Side-chain changes in a minibinder against a bacterial GIY-YIG domain-containing protein

The site on this bacterial GIY-YIG domain-containing protein posed a problem of mixed chemistry. A helix presented methionine, alanine, valine and leucine side chains, with acidic and basic groups among and around them. A binder had to cover the nonpolar surface while accommodating charges that are costly to remove from water. The candidate was a 94-residue minibinder that faced the site with its second and fourth helices.

Target sequence: MKTDKKKLKEQYKQTVTPMGVYQIKNRVNGKVFIGSSKNLPGKFNSHRFQLKQGSHMNRALQKEYTRFGEENFSFDVLDNLEPKEDPQYDYTMDLAVLEAMWIEKFQPYGERGYHKRKRTG

Starting binder sequence: SIKKLRDILIEILKELGKKIKKAKSEEERIELFKEALSVLEEAYRDWKQYGKGEISLKELKKIMKTAIKALEKEVSPSLQSMVNILYKYVERLN

In silico complex, binder last:
């Protein structure tokens, strides 16, 4: 008999959707869009549907997706956020700060990406 | 000077920690942690442009971790995972 503790951990990991920080990258010019989600597969599917329909809220990304075509965009996980053992834990703050870390690192503005600069202090 | 950089960065992060402690909403805390990341990134960019001849990257990282520690001492332990993201940012500088 495997230890019940190890079996429970494996079952928990199988039931928790992957979460973290991702990018959508234009392979032609290297521009990126960076975001985060508690459900990475679902978020990628949502982006794909919106971009195919022409209804994505990021108008710069939508314009280039339409211009260059879907085959020139990749969806990549940049950083996974490991789930805590508490099933009631709220990851909203963790994901927001982790996403901000990646945005600060990449500076995806102007020619580098699809984000608009915020005012700096 | 390196002493001036260290003292300024520690003071800024300590004050951000005090503001995080007093924050009344999750949204306010998120914005303050984002400000902490921005301060660290600005210090790194300044170091890249002006400071490489004065201190090594390793020394810069040590200064930054000391400043994060000052913030860490001010905030609730329940926010440790956000503080760890600040440390992660510094560790990944290259």
């Amino acid at each position: 008999m495997k230890t019940d503790k190890k079996k429970l951990k494996e079952q928990y990991k199988q039931t928790v959707t992957p979460m973290g920080v991702y990018q959508i990258k234009n392979r032609v010019n290297g521009k990126v869009f960076i975001g985060s989600s508690k459900n990475l597969p679902g978020k990628f599917n949502s982006h794909r549907f919106q971009l195919k329909q022409g209804s994505h809220m990021n108008r710069a990304l939508q314009k280039e997706y339409t211009r260059f075509g879907e085959e020139n965009f990749s969806f990549d996980v940049l950083d996974n956020l490991e789930p805590k053992e508490d099933p009631q834990y709220d990851y909203t703050m963790d994901l927001a700060v982790l996403e901000a870390m990646w945005i600060e690192k990449f500076q995806p503005y102007g020619e580098r990406g699809y984000h608009k600069r915020k005012r700096t202090g | 000077s390196i002493k001036k950089l260290r003292d300024i960065l520690i003071e800024i992060l300590k004050e951000l920690g005090k503001k995080i402690k007093k924050a009344k909403s999750e949204e306010e805390r998120i914005e303050l942690f984002k400000e902490a990341l921005s301060v660290l990134e600005e210090a790194y960019r300044d170091w890249k442009q002006y400071g490489k001849g004065e201190i090594s990257l390793k020394e810069l990282k040590k200064i930054m971790k000391t400043a994060i520690k000052a913030l860490e001492k001010e905030v609730s332990p329940s926010l440790q995972s956000m503080v760890n993201i600040l440390y992660k940012y510094v560790e990944r500088l290259n």

All structures and binding effects here were computed, and experiments might show something different.

Step 1. Phe33Val was predicted to destabilize the complex severely relative to the start, which served as the first working design. On binder helix 2, Phe33 had rested against target Met93 and Val97. With valine, no reliable binding geometry emerged. A small branched side chain probably could not fill the space occupied by the ring, and phenylalanine stayed.

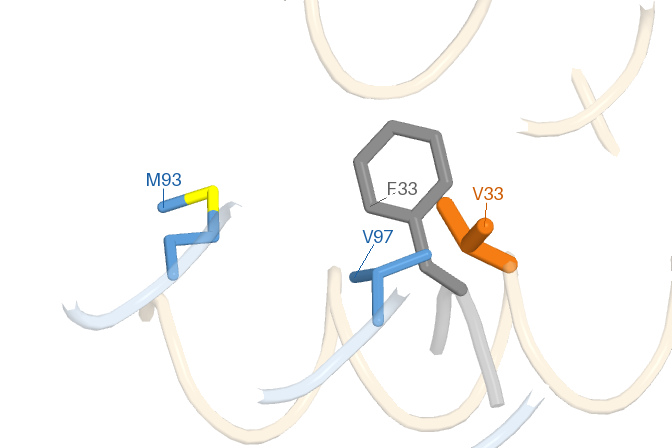
Phe33Val beside target Met93 and Val97, with the old side chain in gray, the new one in orange and target residues in blue. Each close-up shows one of several predicted models, with close polar atoms joined by dashes; the text counts only contacts that most of the models share.

Step 2. Lys88Tyr was evaluated for its effect on binding, and the prediction was strongly unfavorable. Lys88, on binder helix 4, had formed a salt bridge with target Asp79 and lain against target Met101. The variant could not be placed with confidence. Lysine offers both a flexible hydrocarbon stem and a positive tip, a combination that neutral, rigid tyrosine presumably could not replace. The change was dropped.

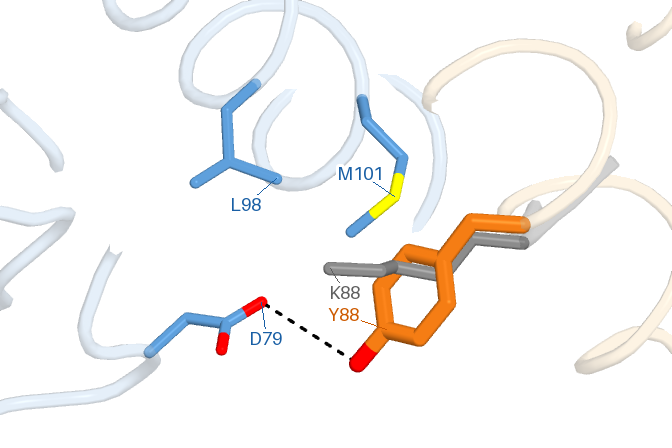
Lys88Tyr with target Asp79, Leu98 and Met101.

Step 3. The Ile85Lys variant was predicted to engage the target far less strongly than the working design did. From helix 4, Ile85 had contacted a nonpolar cluster of target Val97, Leu98 and Met101. No dependable arrangement was found for the variant, plausibly because burying a charge in that cluster would cost too much. Isoleucine was retained.

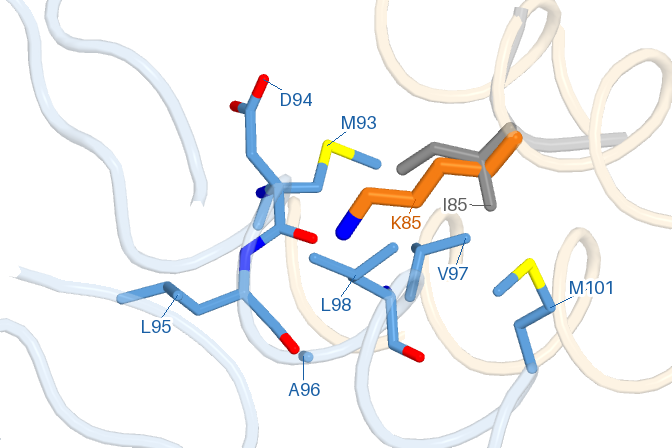
Ile85Lys laid onto the earlier design's pose, near target residues including Val97, Leu98 and Met101.

Step 4. Carrying Met82Arg, the binder was expected to bind far worse than the working design. Met82 on helix 4 had fitted against target Met93, Asp94 and Val97, whereas the variant's placement was uncertain. Arginine could in principle pair with the aspartate, but its large charged end probably suited the two nonpolar neighbors poorly. Methionine stayed.

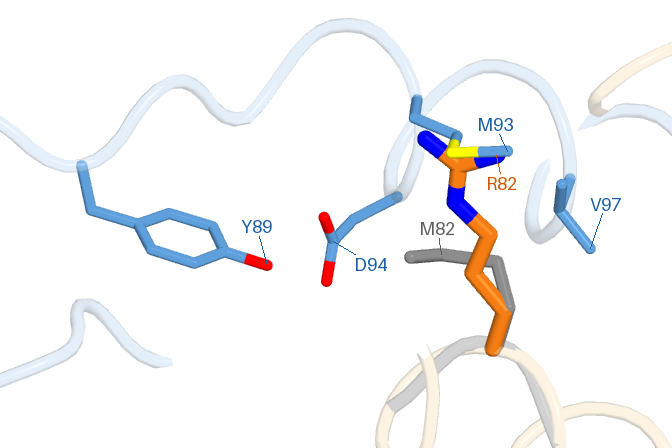
Met82Arg overlaid on the earlier design's pose, with target Tyr89, Met93, Asp94 and Val97.

Step 5. With Phe33Leu, predicted binding deteriorated sharply relative to the working design. Leucine kept the contact with target Val97 but lost the one with Met93, while binder Arg92 gained a contact with target Met101. Nonpolar character alone seemed insufficient at this helix 2 position, suggesting that the size or flat shape of the ring mattered. The change was not kept.

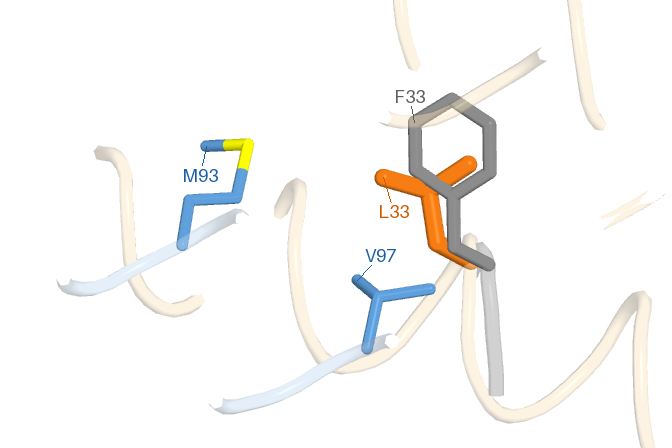
Phe33Leu with target Met93 and Val97.

Step 6. Glu26Asp stabilized the modelled complex. Glu26 on helix 2 had touched target Met93 while holding its negative charge close to target Asp90. Aspartate, shorter by one methylene, preserved the Met93 contact without that close approach, which probably eased repulsion. Binder Phe33 lost its own contact with target Met93, a loss that was apparently tolerable. Asp26 entered the working design.

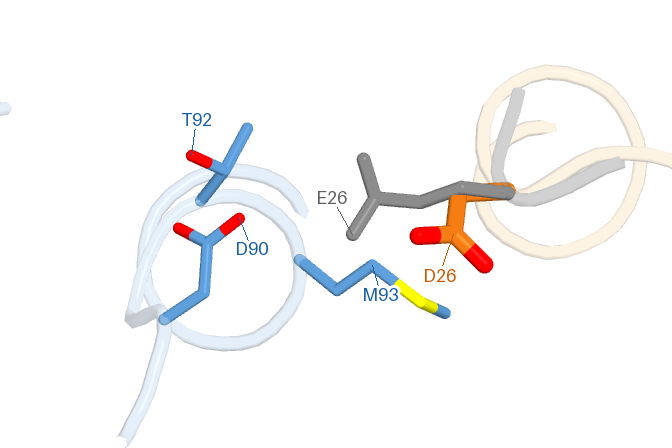
Glu26Asp with target Asp90, Thr92 and Met93.

Step 7. Phe33Val was evaluated again, now alongside Asp26, and the computed effect on binding was unfavorable. Valine still reached target Val97, as phenylalanine had, but binder loop residue Leu79 lost contact with target Met93. Together with the earlier replacements, this suggested that the ring's bulk helped seat the surrounding interface. Phe33 remained.

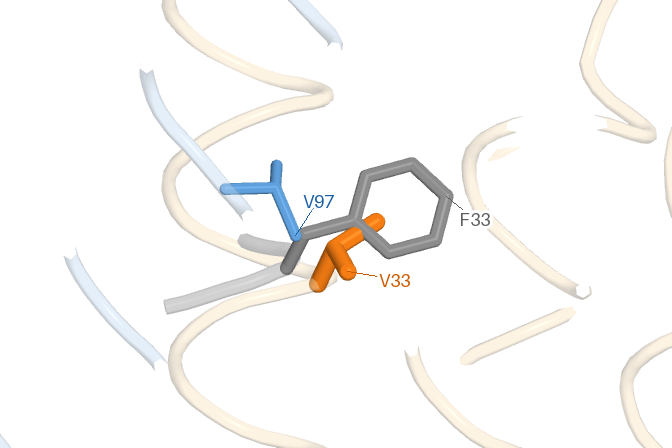
Phe33Val with target Val97.

Step 8. The Arg45Ile variant engaged the target less strongly than the working design in the prediction. Arg45 on helix 2 had lain against target Gln107, in a loop beyond the target helix. Isoleucine made no consistent target contact, and binder Ile85 also lost a contact that it had been making with target Asp94. The shorter, nonpolar side chain probably lacked the reach and polarity for this edge of the site. Arginine was kept.

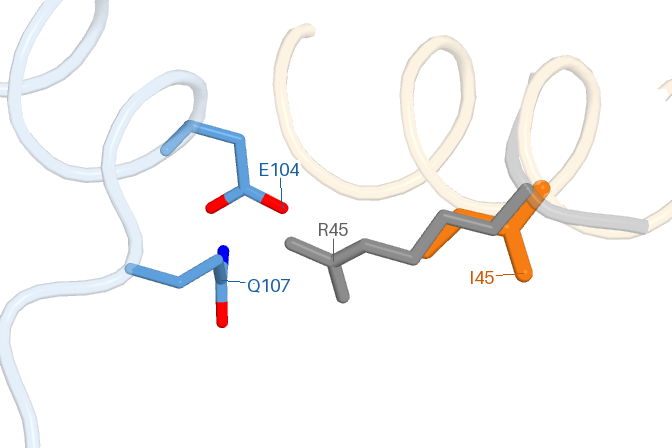
Arg45Ile with target Glu104 and Gln107.

Step 9. Carrying Ser81Gln, the binder was predicted to bind much worse than the working design. Ser81 on helix 4 had hydrogen-bonded to target Tyr89 and Asp94. Glutamine instead touched and hydrogen-bonded to target Lys84. Its longer side chain seemed to carry the polar group past the original partners, and the new bond did not appear to compensate. The change was discarded.

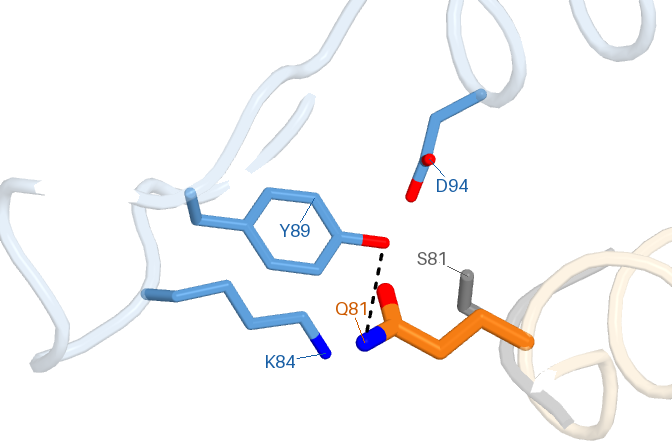
Ser81Gln with target Lys84, Tyr89 and Asp94.

Step 10. For Ser81Tyr, computed binding deteriorated greatly relative to the working design. No trustworthy bound arrangement replaced the one in which serine had bonded to target Tyr89 and Asp94. Tyrosine also has a hydroxyl, but holds it at the far end of a large ring. Both replacements thus pointed to a need for a small polar residue, and serine stayed.

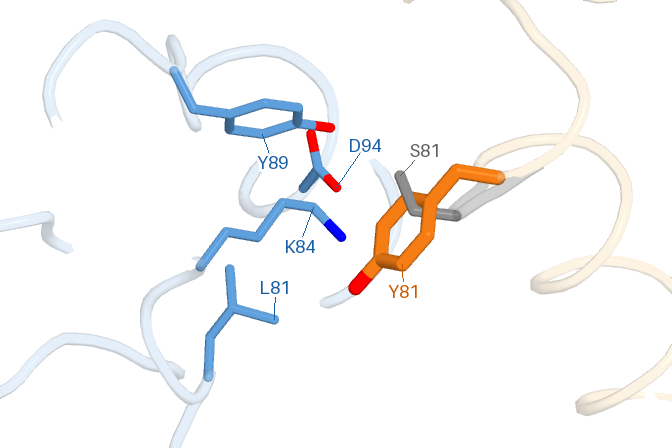
Ser81Tyr with target Leu81, Lys84, Tyr89 and Asp94.

Step 11. Met82Trp was predicted to destabilize the complex greatly. Methionine had contacted target Met93, Asp94 and Val97, but the tryptophan variant had no well-defined position on the target. Since both arginine and tryptophan fared badly, the space probably called for a slim, flexible, nonpolar chain. Met82 was retained.

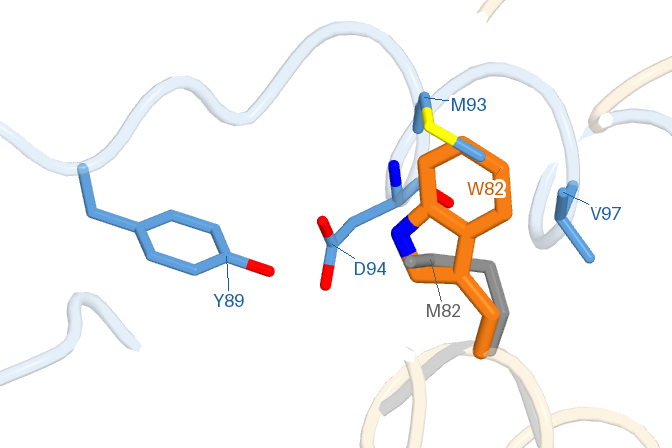
Met82Trp laid onto the earlier design's pose, with target Tyr89, Met93, Asp94 and Val97.

Step 12. Ile85Asn was assessed, and its predicted effect on binding was very unfavorable. In the working design, Ile85 touched target Asp94, Val97, Leu98 and Met101. The variant gave no reliable geometry from which to read contacts. Asparagine is neutral and fairly compact, so this result and the lysine result together suggested that polarity itself was unwelcome here. Isoleucine stayed.

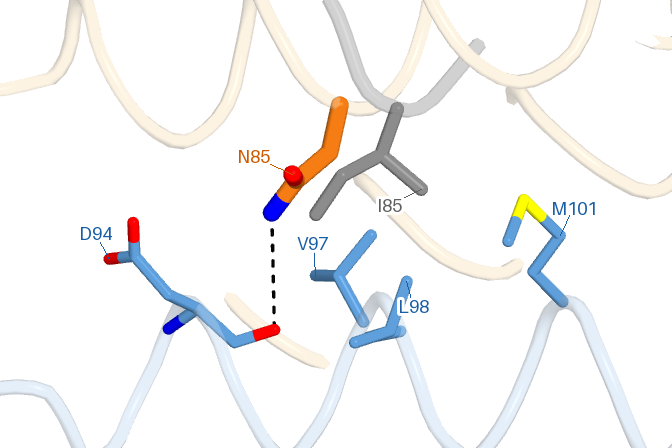
Ile85Asn with target Asp94, Val97, Leu98 and Met101.

Step 13. The Arg92Met variant was predicted to engage the target more strongly than the working design did. This helix 4 position gave up a salt bridge with target Asp79 and instead nestled against target Met101, Trp102 and Lys105. The broader packing probably outweighed the lost ion pair. Elsewhere, binder Tyr89 gained contact with target Glu104, and binder Ile85 lost contact with target Asp94. Two like-charge pairs also appeared, binder Glu41 near target Glu104 and binder Arg45 near target Arg117. Met92 was carried forward.

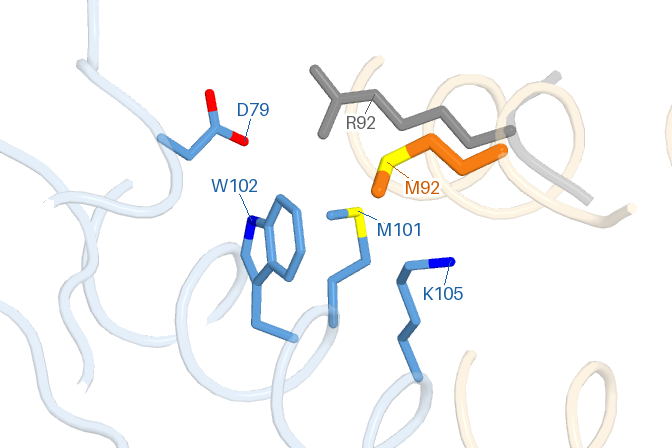
Arg92Met with target Asp79, Met101, Trp102 and Lys105.

Step 14. Carrying Glu41Gly, the binder was expected to bind better than the working design. Glu41 on helix 2 had pressed against target Glu104 and Gln107, bringing two carboxylates together. Glycine only grazed Glu104. Binder Arg45 now formed a salt bridge with that glutamate, giving up a hydrogen bond to target Gln107 and its proximity to target Arg117. Removing the acid probably relieved repulsion and freed Glu104 for a complementary partner, though whether glycine itself was needed went untested. Gly41 joined the working design.

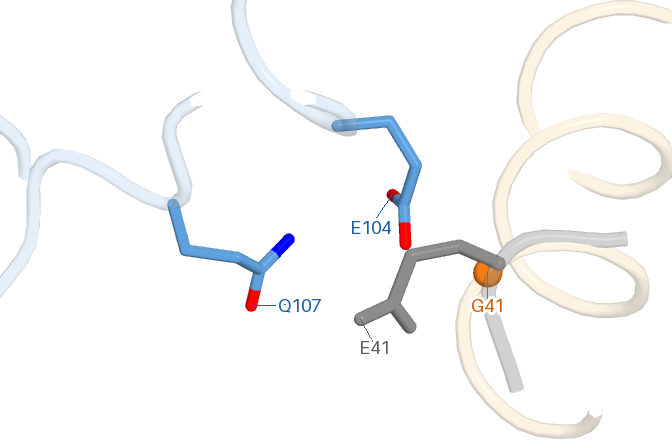
Glu41Gly with target Glu104 and Gln107.

Step 15. With Arg45Lys, predicted binding persisted about unchanged relative to the working design. Lysine lost the salt bridge to target Glu104 and came near the positive charge of target Arg117, but it kept contact with target Gln107 and added a hydrogen bond to it. These effects may have roughly cancelled. Unlike isoleucine, either long basic residue could reach this edge. The working design kept arginine.

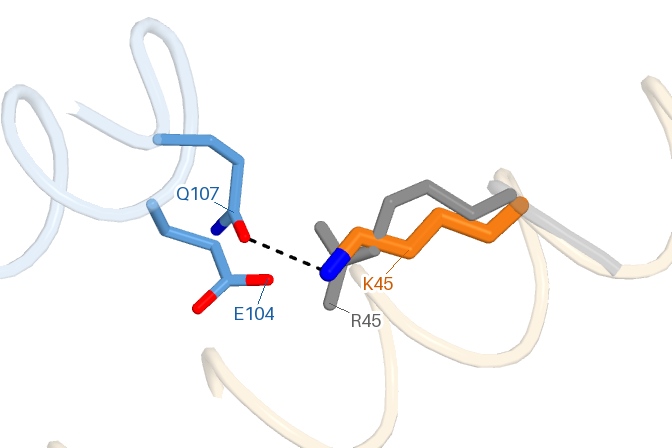
Arg45Lys with target Glu104 and Gln107.

Step 16. Ile85Val left the computed stability of the complex essentially unchanged. Valine touched the same target residues as isoleucine, namely Val97, Leu98 and Met101. Set beside the lysine and asparagine results, this suggested that a branched nonpolar side chain mattered more than one extra carbon. The change was not carried forward.

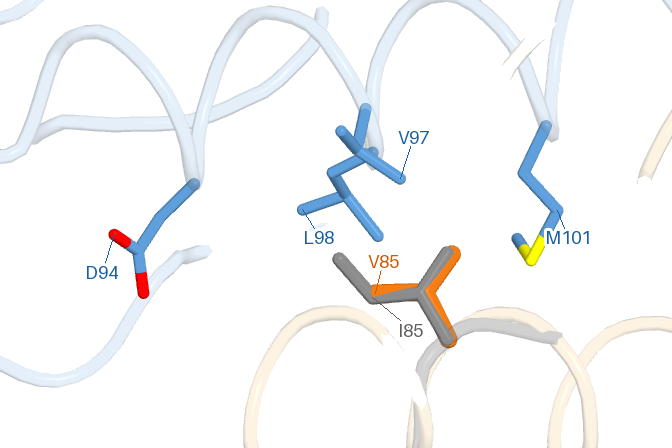
Ile85Val with target Asp94, Val97, Leu98 and Met101.

Step 17. Tyr89Phe on binder helix 4 was evaluated for its effect on binding, and the prediction was about neutral. Both rings lay against target Met101, Glu104 and Lys105. The hydroxyl therefore seemed to add little to the packing supplied by the ring. Tyrosine remained in the working design.

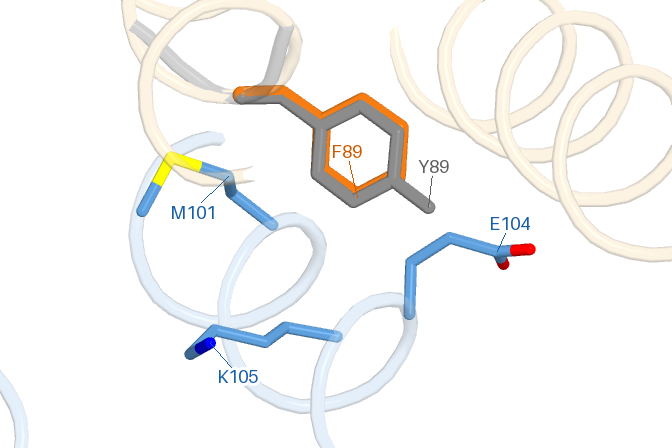
Binder change Tyr89Phe with target Met101, Glu104 and Lys105.

The best design overall was the one reached in step 14, carrying Glu26Asp, Arg92Met and Glu41Gly. It was predicted to bind far better than the start, and its interface was modelled with confidence.

Final binder sequence: SIKKLRDILIEILKELGKKIKKAKSDEERIELFKEALSVLGEAYRDWKQYGKGEISLKELKKIMKTAIKALEKEVSPSLQSMVNILYKYVEMLN

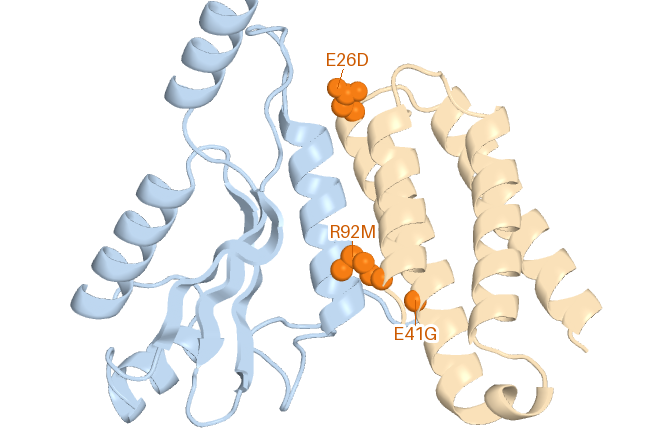
The whole final complex, with the target in pale blue, the binder in pale orange and the side chains that differ from the start as orange spheres.

Taken together, the predictions favored a closely fitted nonpolar face over target Met93, Val97, Leu98 and Met101. On the binder, that meant a phenylalanine ring at 33, a flexible methionine at 82, and isoleucine or valine at 85. Methionine at 92 extended the packing to target Trp102 and Lys105, and either tyrosine or phenylalanine served at binder position 89. Binder Arg29, Ile30, Lys34, Leu37 and Leu79 also lined the interface but were never varied.

Around that face, the predictions favored a small hydrogen-bonding serine at binder position 81 for target Asp94, lysine at 88 for target Asp79, and a long basic side chain at 45 near target Glu104 and Gln107. They disfavored smaller aliphatic residues at binder position 33, polar ones at 85, bulkier ones at 81 or 82, tyrosine at 88 and isoleucine at 45. They also favored keeping binder acids clear of target Asp90 and Glu104, by shortening the side chain at 26 and removing it at 41.